Side-chain swaps in an antibody Fv designed against EC85

The target is the EC85 protein of the Colletotrichum destructivum species complex, or possibly one domain of it.

Target sequence: MKISFPAALALAASVSAQELLSCKIQSQGNKVFVTDPALCSAARGRQVAGQGCVGNGLQRSDYAQACGERGDSSGNKGEVIPAGTC

Starting Fv, with its heavy chain (HC) and light chain (LC) each numbered sequentially: VH: QVQLVQSGAEVKKPGSSVKVSCKASGGTFSDFAISWVRQAPGQGLEWMGGIILIFGAVNYAQKFQGRVTITADESTSTAYMELSSLRSEDTAVYYCARIVLRKSGNIIILGEELNIWGQGTTVTVSS VL: QSALTQPASVSASPGQSITISCTGTSSDVRGLDGVSWYQQHPGKAPKLLIFDVSKRLSGVSHRFSGSKSGNTASLTISGLQAEDEADYYCASFLTLTKMVFGTGTKVTVL

Modelled complex:
């Protein structure tokens, strides 16, 4: 019985183009960012420098929803900002 | 009161590497984010990357990804930027600059942008 | 890497007002709500003037003011003086760890 490894090559190719997302809270011109790991957990993404590394549009949408539910004490909500690749 | 003092000017050959240091005095080093910014002669400011010291977190501009390494040593309050595979277009003044971060739970607040700058380090790449 | 777009140069006579624009794209610089402005004289490190769109750093002249509308931020220098002749840059943190500078504007006092 012979074991083939075609799946290992496909898995390596699937991680090359991930998107890094940041969650910013709109406030009085100050720069305020949400670094809560729960945003990444909700998106099933990887936490990178307080930001979420995601691999597809569904994960991006889930991160955006979690970010949008985050607010500060003044009622400002989170907004997803693209931060490049990871 | 806070100062950033950079290492001295360097002359390098193409293909070599340079490592510029940025020593902070005053304040609590771990409360800093340090950005590295360069300026070629007659050109604009170009962000290279930065480090957020409380996380040990580093990010690089896409242009420099794979050639730049940013590190820090908390025991000496010093950040470093190393640029490898130098070319003539890497001839520039290299600045480090500081942001004070305030952490409140899972929220990071940037109060002032790059308000303290090092004096700059001239790196000349010539054959 | 995307940059914030500024006019290459602006000039005016002493006492006049000038405005420097700083325009981002919606894909790279969403929420230019934390724009900062830097002044740089030849041979010197940049100096922070304005942060969070319109807040002056302590000690900066009230002749400098900042504003924003949509994806465009503006620096206005009123009562132009010879010492204002310098290069001016806008900048923003797009994310916690990613920053972008504008292309720079040379201000000439005639």
């Amino acid at each position: 019985m012979k074991i083939s490894f075609p799946a290992a090559l496909a898995l390596a190719a699937s991680v090359s183009a991930q998107e890094l997302l940041s969650c910013k809270i709109q406030s009085q011109g100050n720069k305020v960012f949400v670094t809560d790991p729960a945003l990444c957990s909700a998106a099933r993404g990887r936490q990178v420098a307080g930001q979420g590394c995601v691999g597809n549009g569904l994960q991006r949408s889930d991160y955006a929803q979690a970010c949008g539910e985050r607010g500060d004490s003044s009622g400002n909500k989170g907004e997803v900002i693209p931060a490049g690749t990871c | 009161q806070v100062q950033l003092v950079q290492s001295g000017a360097e002359v390098k050959k193409p293909g070599s590497s340079v490592k510029v240091s940025c020593k902070a005095s005053g304040g609590t080093f771990s409360d800093f984010a340090i950005s590295w910014v360069r300026q070629a002669p007659g050109q604009g400011l170009e962000w290279m990357g930065g480090i957020i010291l409380i996380f040990g977190a580093v990010n690089y501009a896409q242009k420099f990804q794979g050639r730049v390494t940013i590190t820090a040593d908390e025991s000496t309050s010093t950040a470093y930027m190393e640029l490898s595979s130098l070319r003539s277009e890497d001839t520039a003044v290299y600045y480090c600059a500081r942001i004070v971060l305030r952490k409140s739970g899972n929220i990071i607040i940037l109060g002032e942008e790059l308000n303290i700058w090092g004096q700059g380090t001239t790196v000349t790449v010539s054959s | 890497q995307s940059a914030l777009t500024q006019p290459a140069s602006v000039s005016a006579s002493p006492g006049q007002s000038i405005t420097i624009s700083c325009t981002g794209t919606s894909s790279d610089v969403r929420g230019l709500d934390g724009v900062s402005w830097y002044q740089q004289h030849p041979g010197k490190a940049p100096k922070l003037l304005i942060f969070d769109v319109s807040k002056r750093l302590s000690g900066v002249s009230h002749r400098f003011s900042g504003s924003k509308s949509g994806n465009t931020a503006s620096l206005t220098i009123s009562g132009l003086q010879a010492e204002d002749e310098a290069d001016y840059y806008c900048a923003s943190f797009l994310t916690l760890t990613k920053m972008v500078f504008g292309t720079g504007t040379k201000v000439t006092v005639l």

Every structure and every effect on binding described here is a computational prediction, not a measurement.

1. The first variant swaps LC aspartate 33 to asparagine and LC phenylalanine 93 to tyrosine. The prediction is a probable loss in affinity relative to the starting design, which serves as the baseline. In that design LC Asp33, in CDR-L1, forms a salt bridge with Lys24 of the target, while LC Phe93, in CDR-L3, only grazes Lys31 (residues without a chain prefix are the target's throughout). The swaps remove a charge and add a hydroxyl, but the variant cannot be placed reliably on the target, so neither can be singled out.

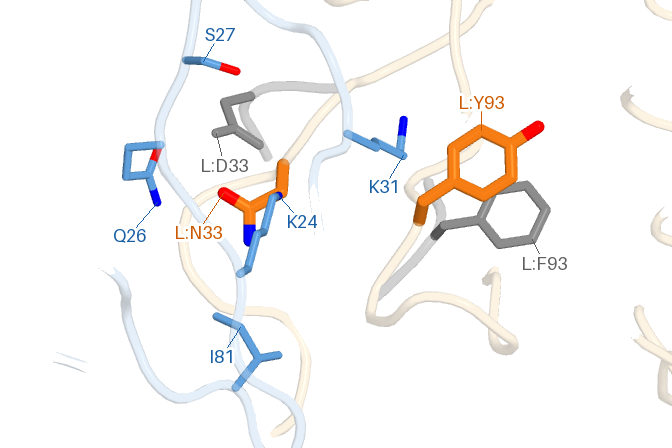
LC aspartate 33 to asparagine and LC phenylalanine 93 to tyrosine, overlaid on the baseline pose near Lys24, Gln26 and Lys31, with old side chains gray, new ones orange and target residues blue. Here and below, any dashes link polar atoms that lie close in one sampled model; only those that persist from model to model count as bonds in the text.

2. Swapping LC aspartate 33 to glutamate seems not to matter for predicted binding. The longer acid gives up the bridge to Lys24 and merely brushes Gln28 and Gly29 as the pose shifts. The salt bridges from HC Glu113 to Lys31 and from LC Arg30 to Glu79 also disappear. In exchange, HC Phe55 settles against Phe33 and Gln51, and LC Leu96 hydrogen-bonds to Lys31 through its backbone. These gains and losses apparently balance, and the baseline stands.

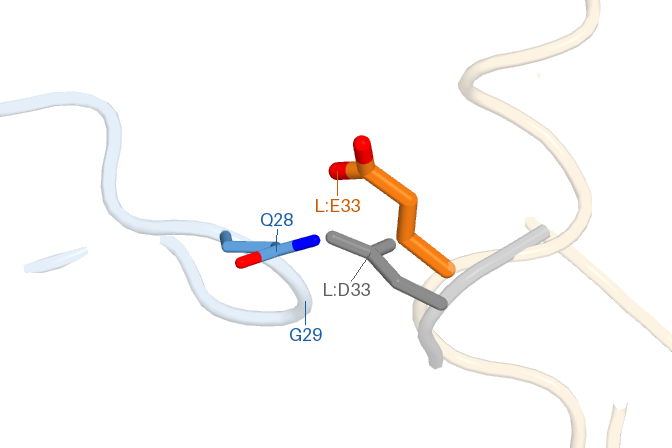
LC aspartate 33 to glutamate beside Gln28 and Gly29, with the old binder overlaid on the new pose.

3. Carrying HC asparagine 106 to arginine and HC isoleucine 108 to methionine, the binder forms a weaker predicted interaction than the baseline. Both positions lie in CDR-H3, which runs along a target strand. HC Asn106 pairs its backbone with Thr35 and hydrogen-bonds to Asp36, while HC Ile108 pairs with Phe33 and rests against Thr35. No dependable pose emerges for the variant. Longer, more flexible side chains may unsettle this pairing, although the two swaps cannot be separated.

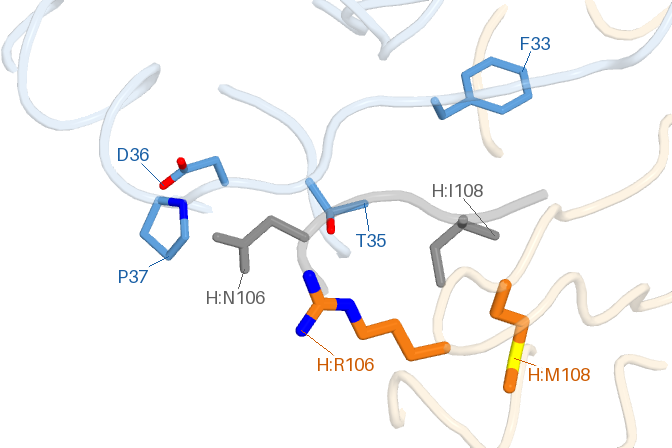
HC asparagine 106 to arginine and HC isoleucine 108 to methionine, overlaid on the baseline pose along Phe33, Thr35, Asp36 and Pro37.

4. The binder is next altered by swapping LC aspartate 33 to arginine, and its modelled grip stays about as it was. The reversed charge finds a different partner, trading the salt bridge with Lys24 for one with Glu79, and HC Asn106 adds a backbone hydrogen bond to Asp36. With both a basic and an acidic target residue within reach, this position seems able to accept either charge. The baseline is retained.

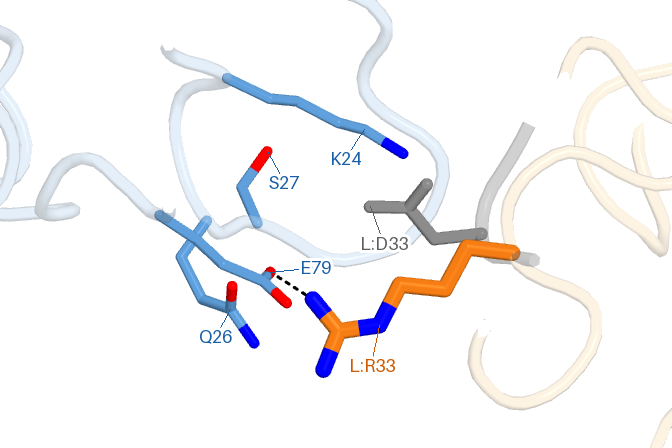
LC aspartate 33 to arginine, shown with Lys24, Gln26, Ser27 and Glu79.

5. For HC isoleucine 108 to glutamine together with LC phenylalanine 93 to methionine, the expectation is a loss in affinity. The baseline has HC Ile108 bonded to the Phe33 backbone and lying against Thr35, and LC Phe93 at the fringe of Lys31; the variant's placement is too uncertain to assign contacts. Isoleucine's branched, nonpolar side chain favors an extended backbone, which glutamine may support less well. Both positions, however, have changed only alongside another swap.

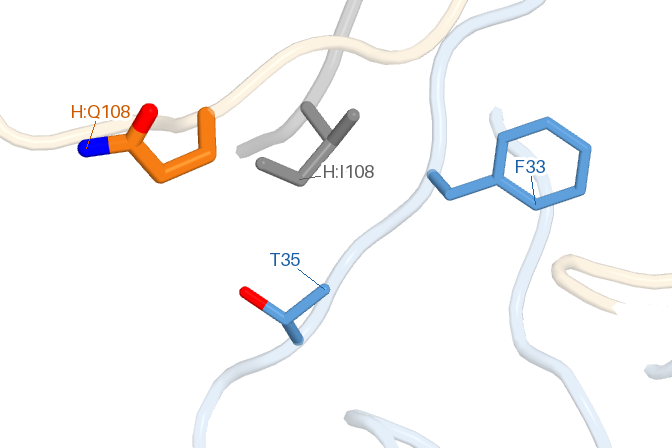
HC isoleucine 108 to glutamine, overlaid on the baseline pose beside Phe33 and Thr35.

6. Swapping LC aspartate 33 to tyrosine seems to hurt predicted binding. The acid that paired with Lys24 is gone, and no trustworthy arrangement of the complex results. Since glutamate and arginine also forfeit that bridge without penalty, its loss is an insufficient explanation. More plausibly, a bulky, rigid ring fits poorly against this polar patch.

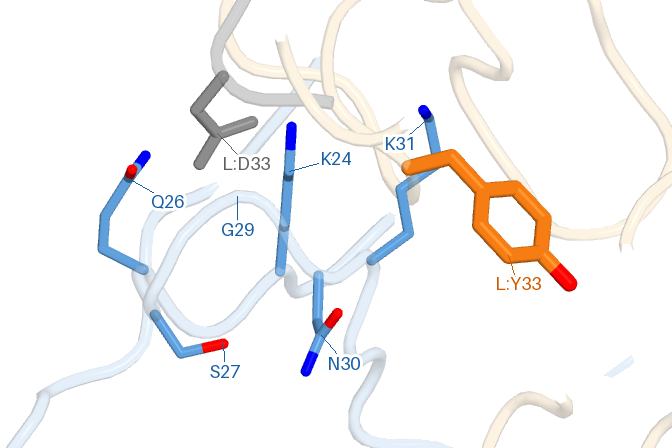
LC aspartate 33 to tyrosine, overlaid on the baseline pose near Lys24, Gln26, Gly29 and Lys31.

7. With HC asparagine 106 to lysine and HC leucine 110 to aspartate, the computed interaction is far weaker than that of the baseline. HC Asn106 holds one end of the paired stretch at Thr35 and Asp36, and HC Leu110 holds the other, bonding to the backbone of Lys31 and leaning against that residue. Each new charge looks complementary to its neighbor on the target, yet the variant adopts no well-defined pose. Aspartate suits strands poorly and offers little nonpolar surface, which may outweigh any attraction, though the lysine could also contribute.

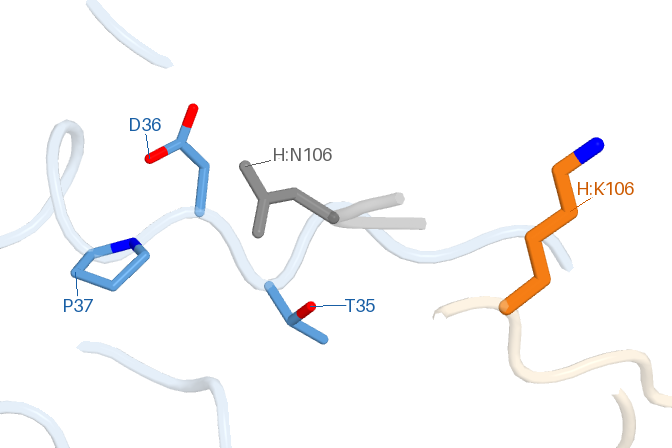
HC asparagine 106 to lysine, overlaid on the baseline pose beside Thr35, Asp36 and Pro37.

8. Two swaps, HC phenylalanine 55 to tyrosine and LC threonine 97 to aspartate, tighten the modelled grip. HC Phe55, in CDR-H2, has no steady partner, whereas the tyrosine lies against Ala49. LC position 97, in CDR-L3, makes no lasting contact before or after. Elsewhere HC Asn106 gains a backbone bond to Asp36 and HC Ile107 meets Val32, while HC Glu113 stops pressing against Lys31. The improvement may reflect closer seating of CDR-H3 and cannot be assigned to either swap alone. Both pass into the new baseline.

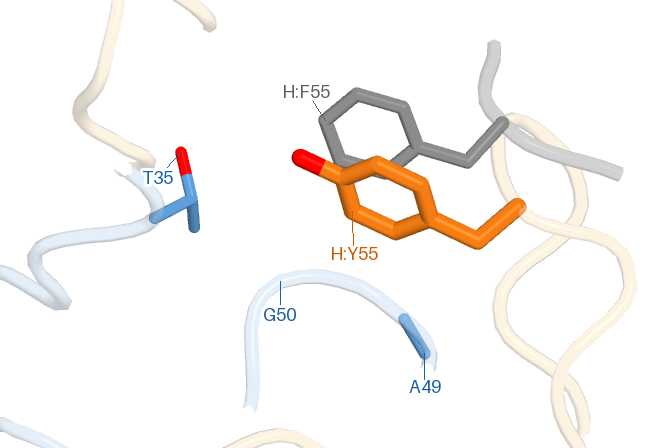
HC phenylalanine 55 to tyrosine, shown with Thr35, Ala49 and Gly50.

9. HC isoleucine 107 to arginine, combined with LC lysine 98 to arginine, is predicted to bring a gain in affinity. HC Arg107 keeps the contact that isoleucine made with Val32 and adds a hydrogen bond to the backbone of Gly71, in a target loop. Arginine suits such a site because its aliphatic stem can cover a nonpolar residue while its tip reaches a carbonyl beyond. LC position 98 has no steady partner in either form, and LC Thr95 picks up Ile81. The contacts point toward HC Arg107 without isolating it, and both swaps are carried forward.

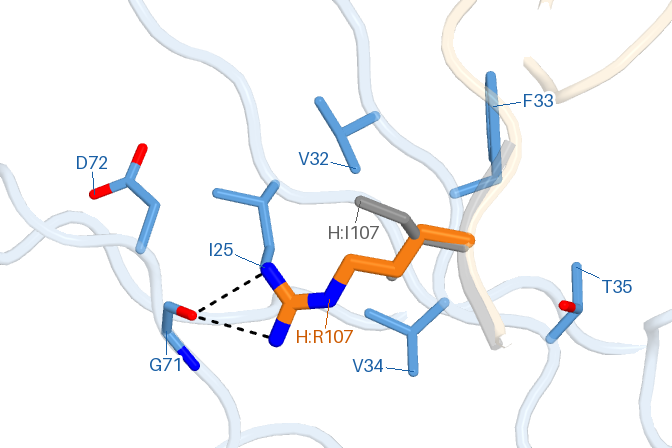
HC isoleucine 107 to arginine, with Val32, Val34, Gly71 and Asp72 among the surrounding target residues.

10. Swapping HC asparagine 106 to alanine and HC glutamate 112 to tryptophan appears to harm predicted binding. Alanine preserves the backbone bonds to Thr35 and still touches Asp36, but no longer hydrogen-bonds to it. Neither residue at HC position 112 engages the target steadily. LC Asp52 gains a bond to the Gly29 backbone, and LC Thr95 loses Ile81. The missing bonds to Asp36 are a reasonable explanation, although an indirect effect of the large tryptophan remains possible. Neither swap is kept.

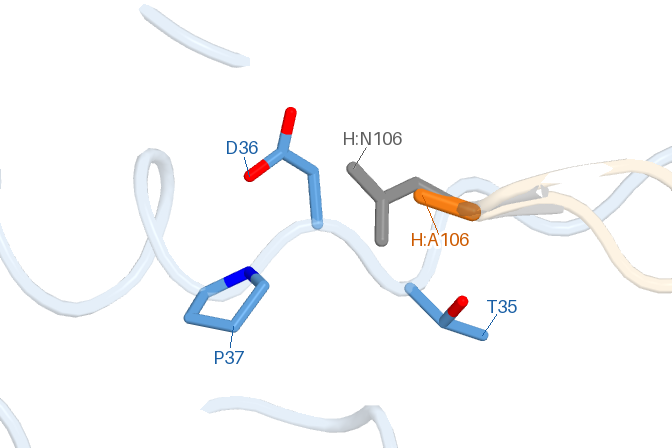
HC asparagine 106 to alanine, shown with Thr35, Asp36 and Pro37.

11. Carrying LC leucine 96 to threonine, the binder is expected to interact more strongly than the baseline does. The leucine lies against Phe33 and Gln51, whereas the smaller threonine makes no steady contact, and the pose shifts. HC Ile52 now meets Phe33, HC Tyr55 moves from Ala49 to Gln51, and HC Glu112 hydrogen-bonds to Gln26, while LC Thr95 leaves Ile81 and Ala83. The leucine may have occupied space that the heavy chain fills to better effect, so that removing a contact improves the whole fit. This variant becomes the baseline.

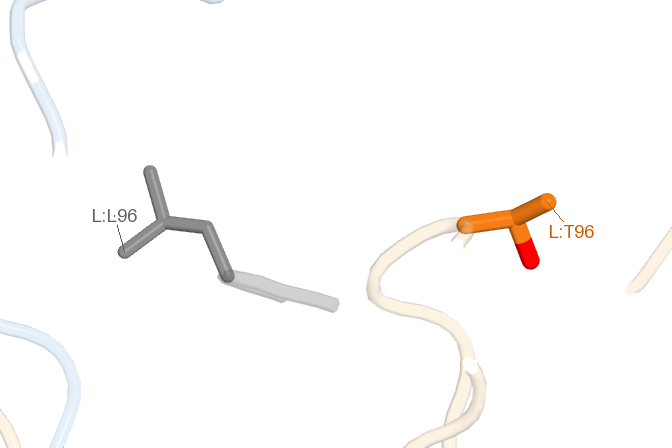
LC leucine 96 to threonine, with the old binder overlaid on the new pose and no target residue near enough to draw.

12. The binder is altered by HC tyrosine 55 to phenylalanine and LC aspartate 97 to alanine, and its predicted grip loosens greatly. At HC position 55, either ring lies against Phe33 and Gln51. In the shifted baseline pose, however, LC Asp97 forms a salt bridge with Lys24 and touches Lys31, and alanine does neither. HC Glu112 also loses contact with Asn30. Removal of an acid from between these lysines is the likelier cause, though it is not tested alone. The baseline is unchanged.

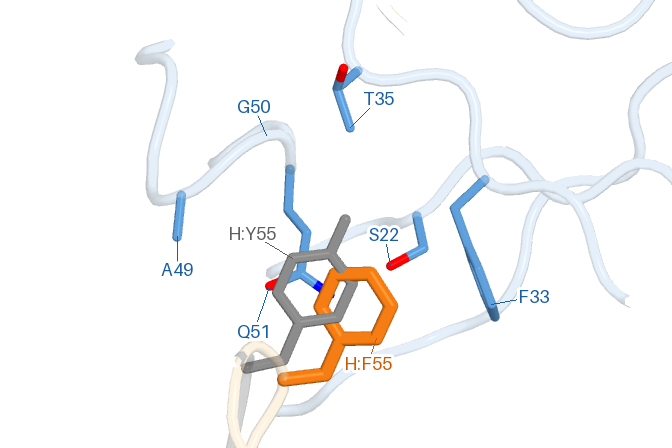
HC tyrosine 55 to phenylalanine, with Phe33, Ala49 and Gln51 among the nearby target residues.

13. For HC asparagine 106 to arginine with HC leucine 110 to tyrosine, the forecast is a large loss in affinity. The arginine retains the backbone bonds to Thr35, adds a salt bridge with Asp36 and reaches Pro37. The tyrosine keeps leucine's backbone bond to Lys31 and its contact with Phe33, but no longer rests against Lys31. Meanwhile HC Ile52 loses Phe33, and HC Glu112 loses Gln26 and Asn30. The larger side chains may push neighboring parts of the binder away, a cost the new salt bridge does not repay. The pair is discarded.

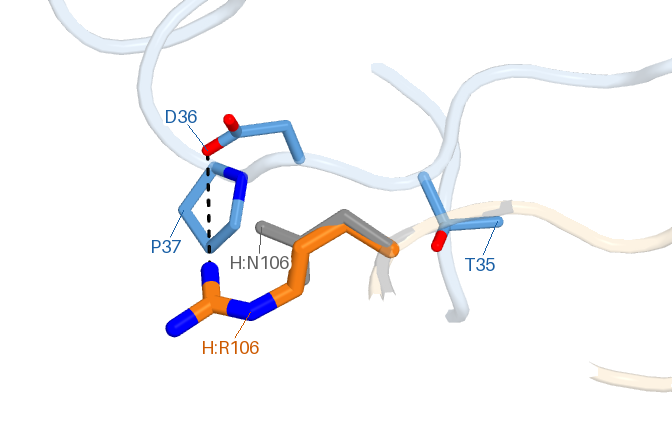
HC asparagine 106 to arginine, shown with Thr35, Asp36 and Pro37.

14. Swapping LC glycine 31 to leucine seems to hurt predicted binding severely, and the baseline stays. Neither residue at this CDR-L1 position makes a steady target contact, so direct interactions do not explain the result. Elsewhere HC Glu112 parts from Asn30 and LC Asp97 from Lys31. Glycine permits tight turns and close packing, and a leucine here may distort the loop or crowd its neighbors.

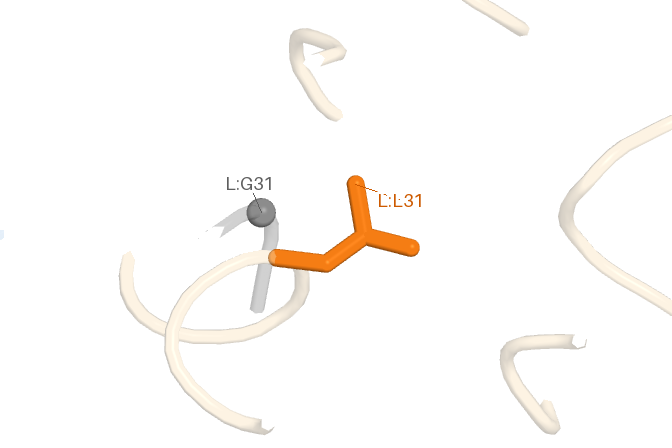
LC glycine 31 to leucine, with no target residue close enough to be shown.

15. With HC tyrosine 55 to phenylalanine and LC aspartate 33 to asparagine, the computed interaction is stronger than that of the baseline, and both swaps are kept. The ring still lies against Phe33 and Gln51. LC Asp33, which no longer bridges to Lys24 in this pose, only skims Gly29, and the asparagine similarly skims Gln28. These small differences do not explain the gain. The result does strengthen the inference that losing LC Asp97 caused the decline in variant 12. Since LC Asn33 also appeared in the weaker variant 1, its effect may depend on the pose or the accompanying swap.

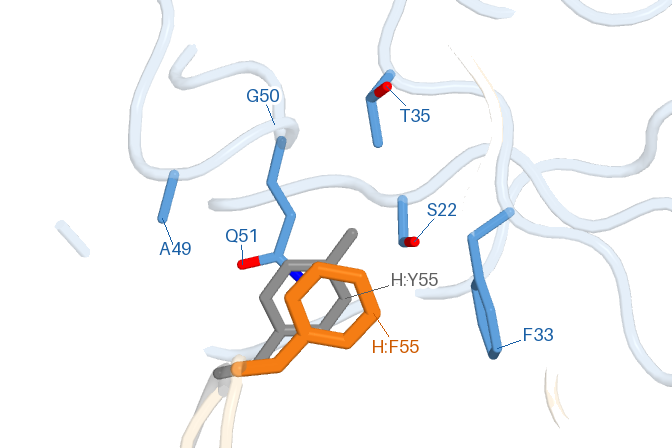
HC tyrosine 55 to phenylalanine, shown with Ser22, Phe33, Thr35 and Gln51.

Variant 15 is the best design overall, with a confidently modelled interface and predicted binding far stronger than at the start. It carries HC Arg107 and LC Asn33, Thr96, Asp97 and Arg98, while HC position 55 has returned to phenylalanine.

Final sequence: VH: QVQLVQSGAEVKKPGSSVKVSCKASGGTFSDFAISWVRQAPGQGLEWMGGIILIFGAVNYAQKFQGRVTITADESTSTAYMELSSLRSEDTAVYYCARIVLRKSGNRIILGEELNIWGQGTTVTVSS VL: QSALTQPASVSASPGQSITISCTGTSSDVRGLNGVSWYQQHPGKAPKLLIFDVSKRLSGVSHRFSGSKSGNTASLTISGLQAEDEADYYCASFLTTDRMVFGTGTKVTVL

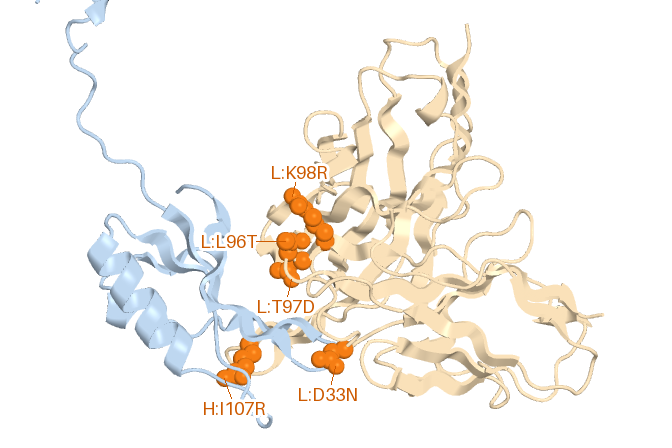
The whole final complex, with the target pale blue, the binder pale orange and side chains that differ from the start as orange spheres.

Against EC85, the predictions favor a CDR-H3 that pairs its backbone with Lys31, Phe33 and Thr35. Along this stretch they favor the compact, polar HC Asn106 beside Asp36, aliphatic side chains at HC positions 108 to 110, and an arginine at HC position 107 that covers Val32 and reaches Gly71. Phe33 and Gln51 are well served by an aromatic ring at HC position 55, with a small residue such as threonine at LC position 96 apparently leaving room for it.

The polar side of the site favors acids. LC Asp97 pairs with Lys24, HC Glu112 pairs with Lys31 and bonds to Gln26, and LC Asp52 bonds to Gln28. LC Phe93 lies against Lys31, and LC Arg30 bonds to Gln26 despite sitting near the like charge of Lys31.

The predictions disfavor leucine in place of LC Gly31 and tyrosine at LC position 33. On the evidence of paired swaps only, they also disfavor removing the acid at LC position 97 or replacing HC Asn106, Ile108 or Leu110, even with a charge that appears to complement the target.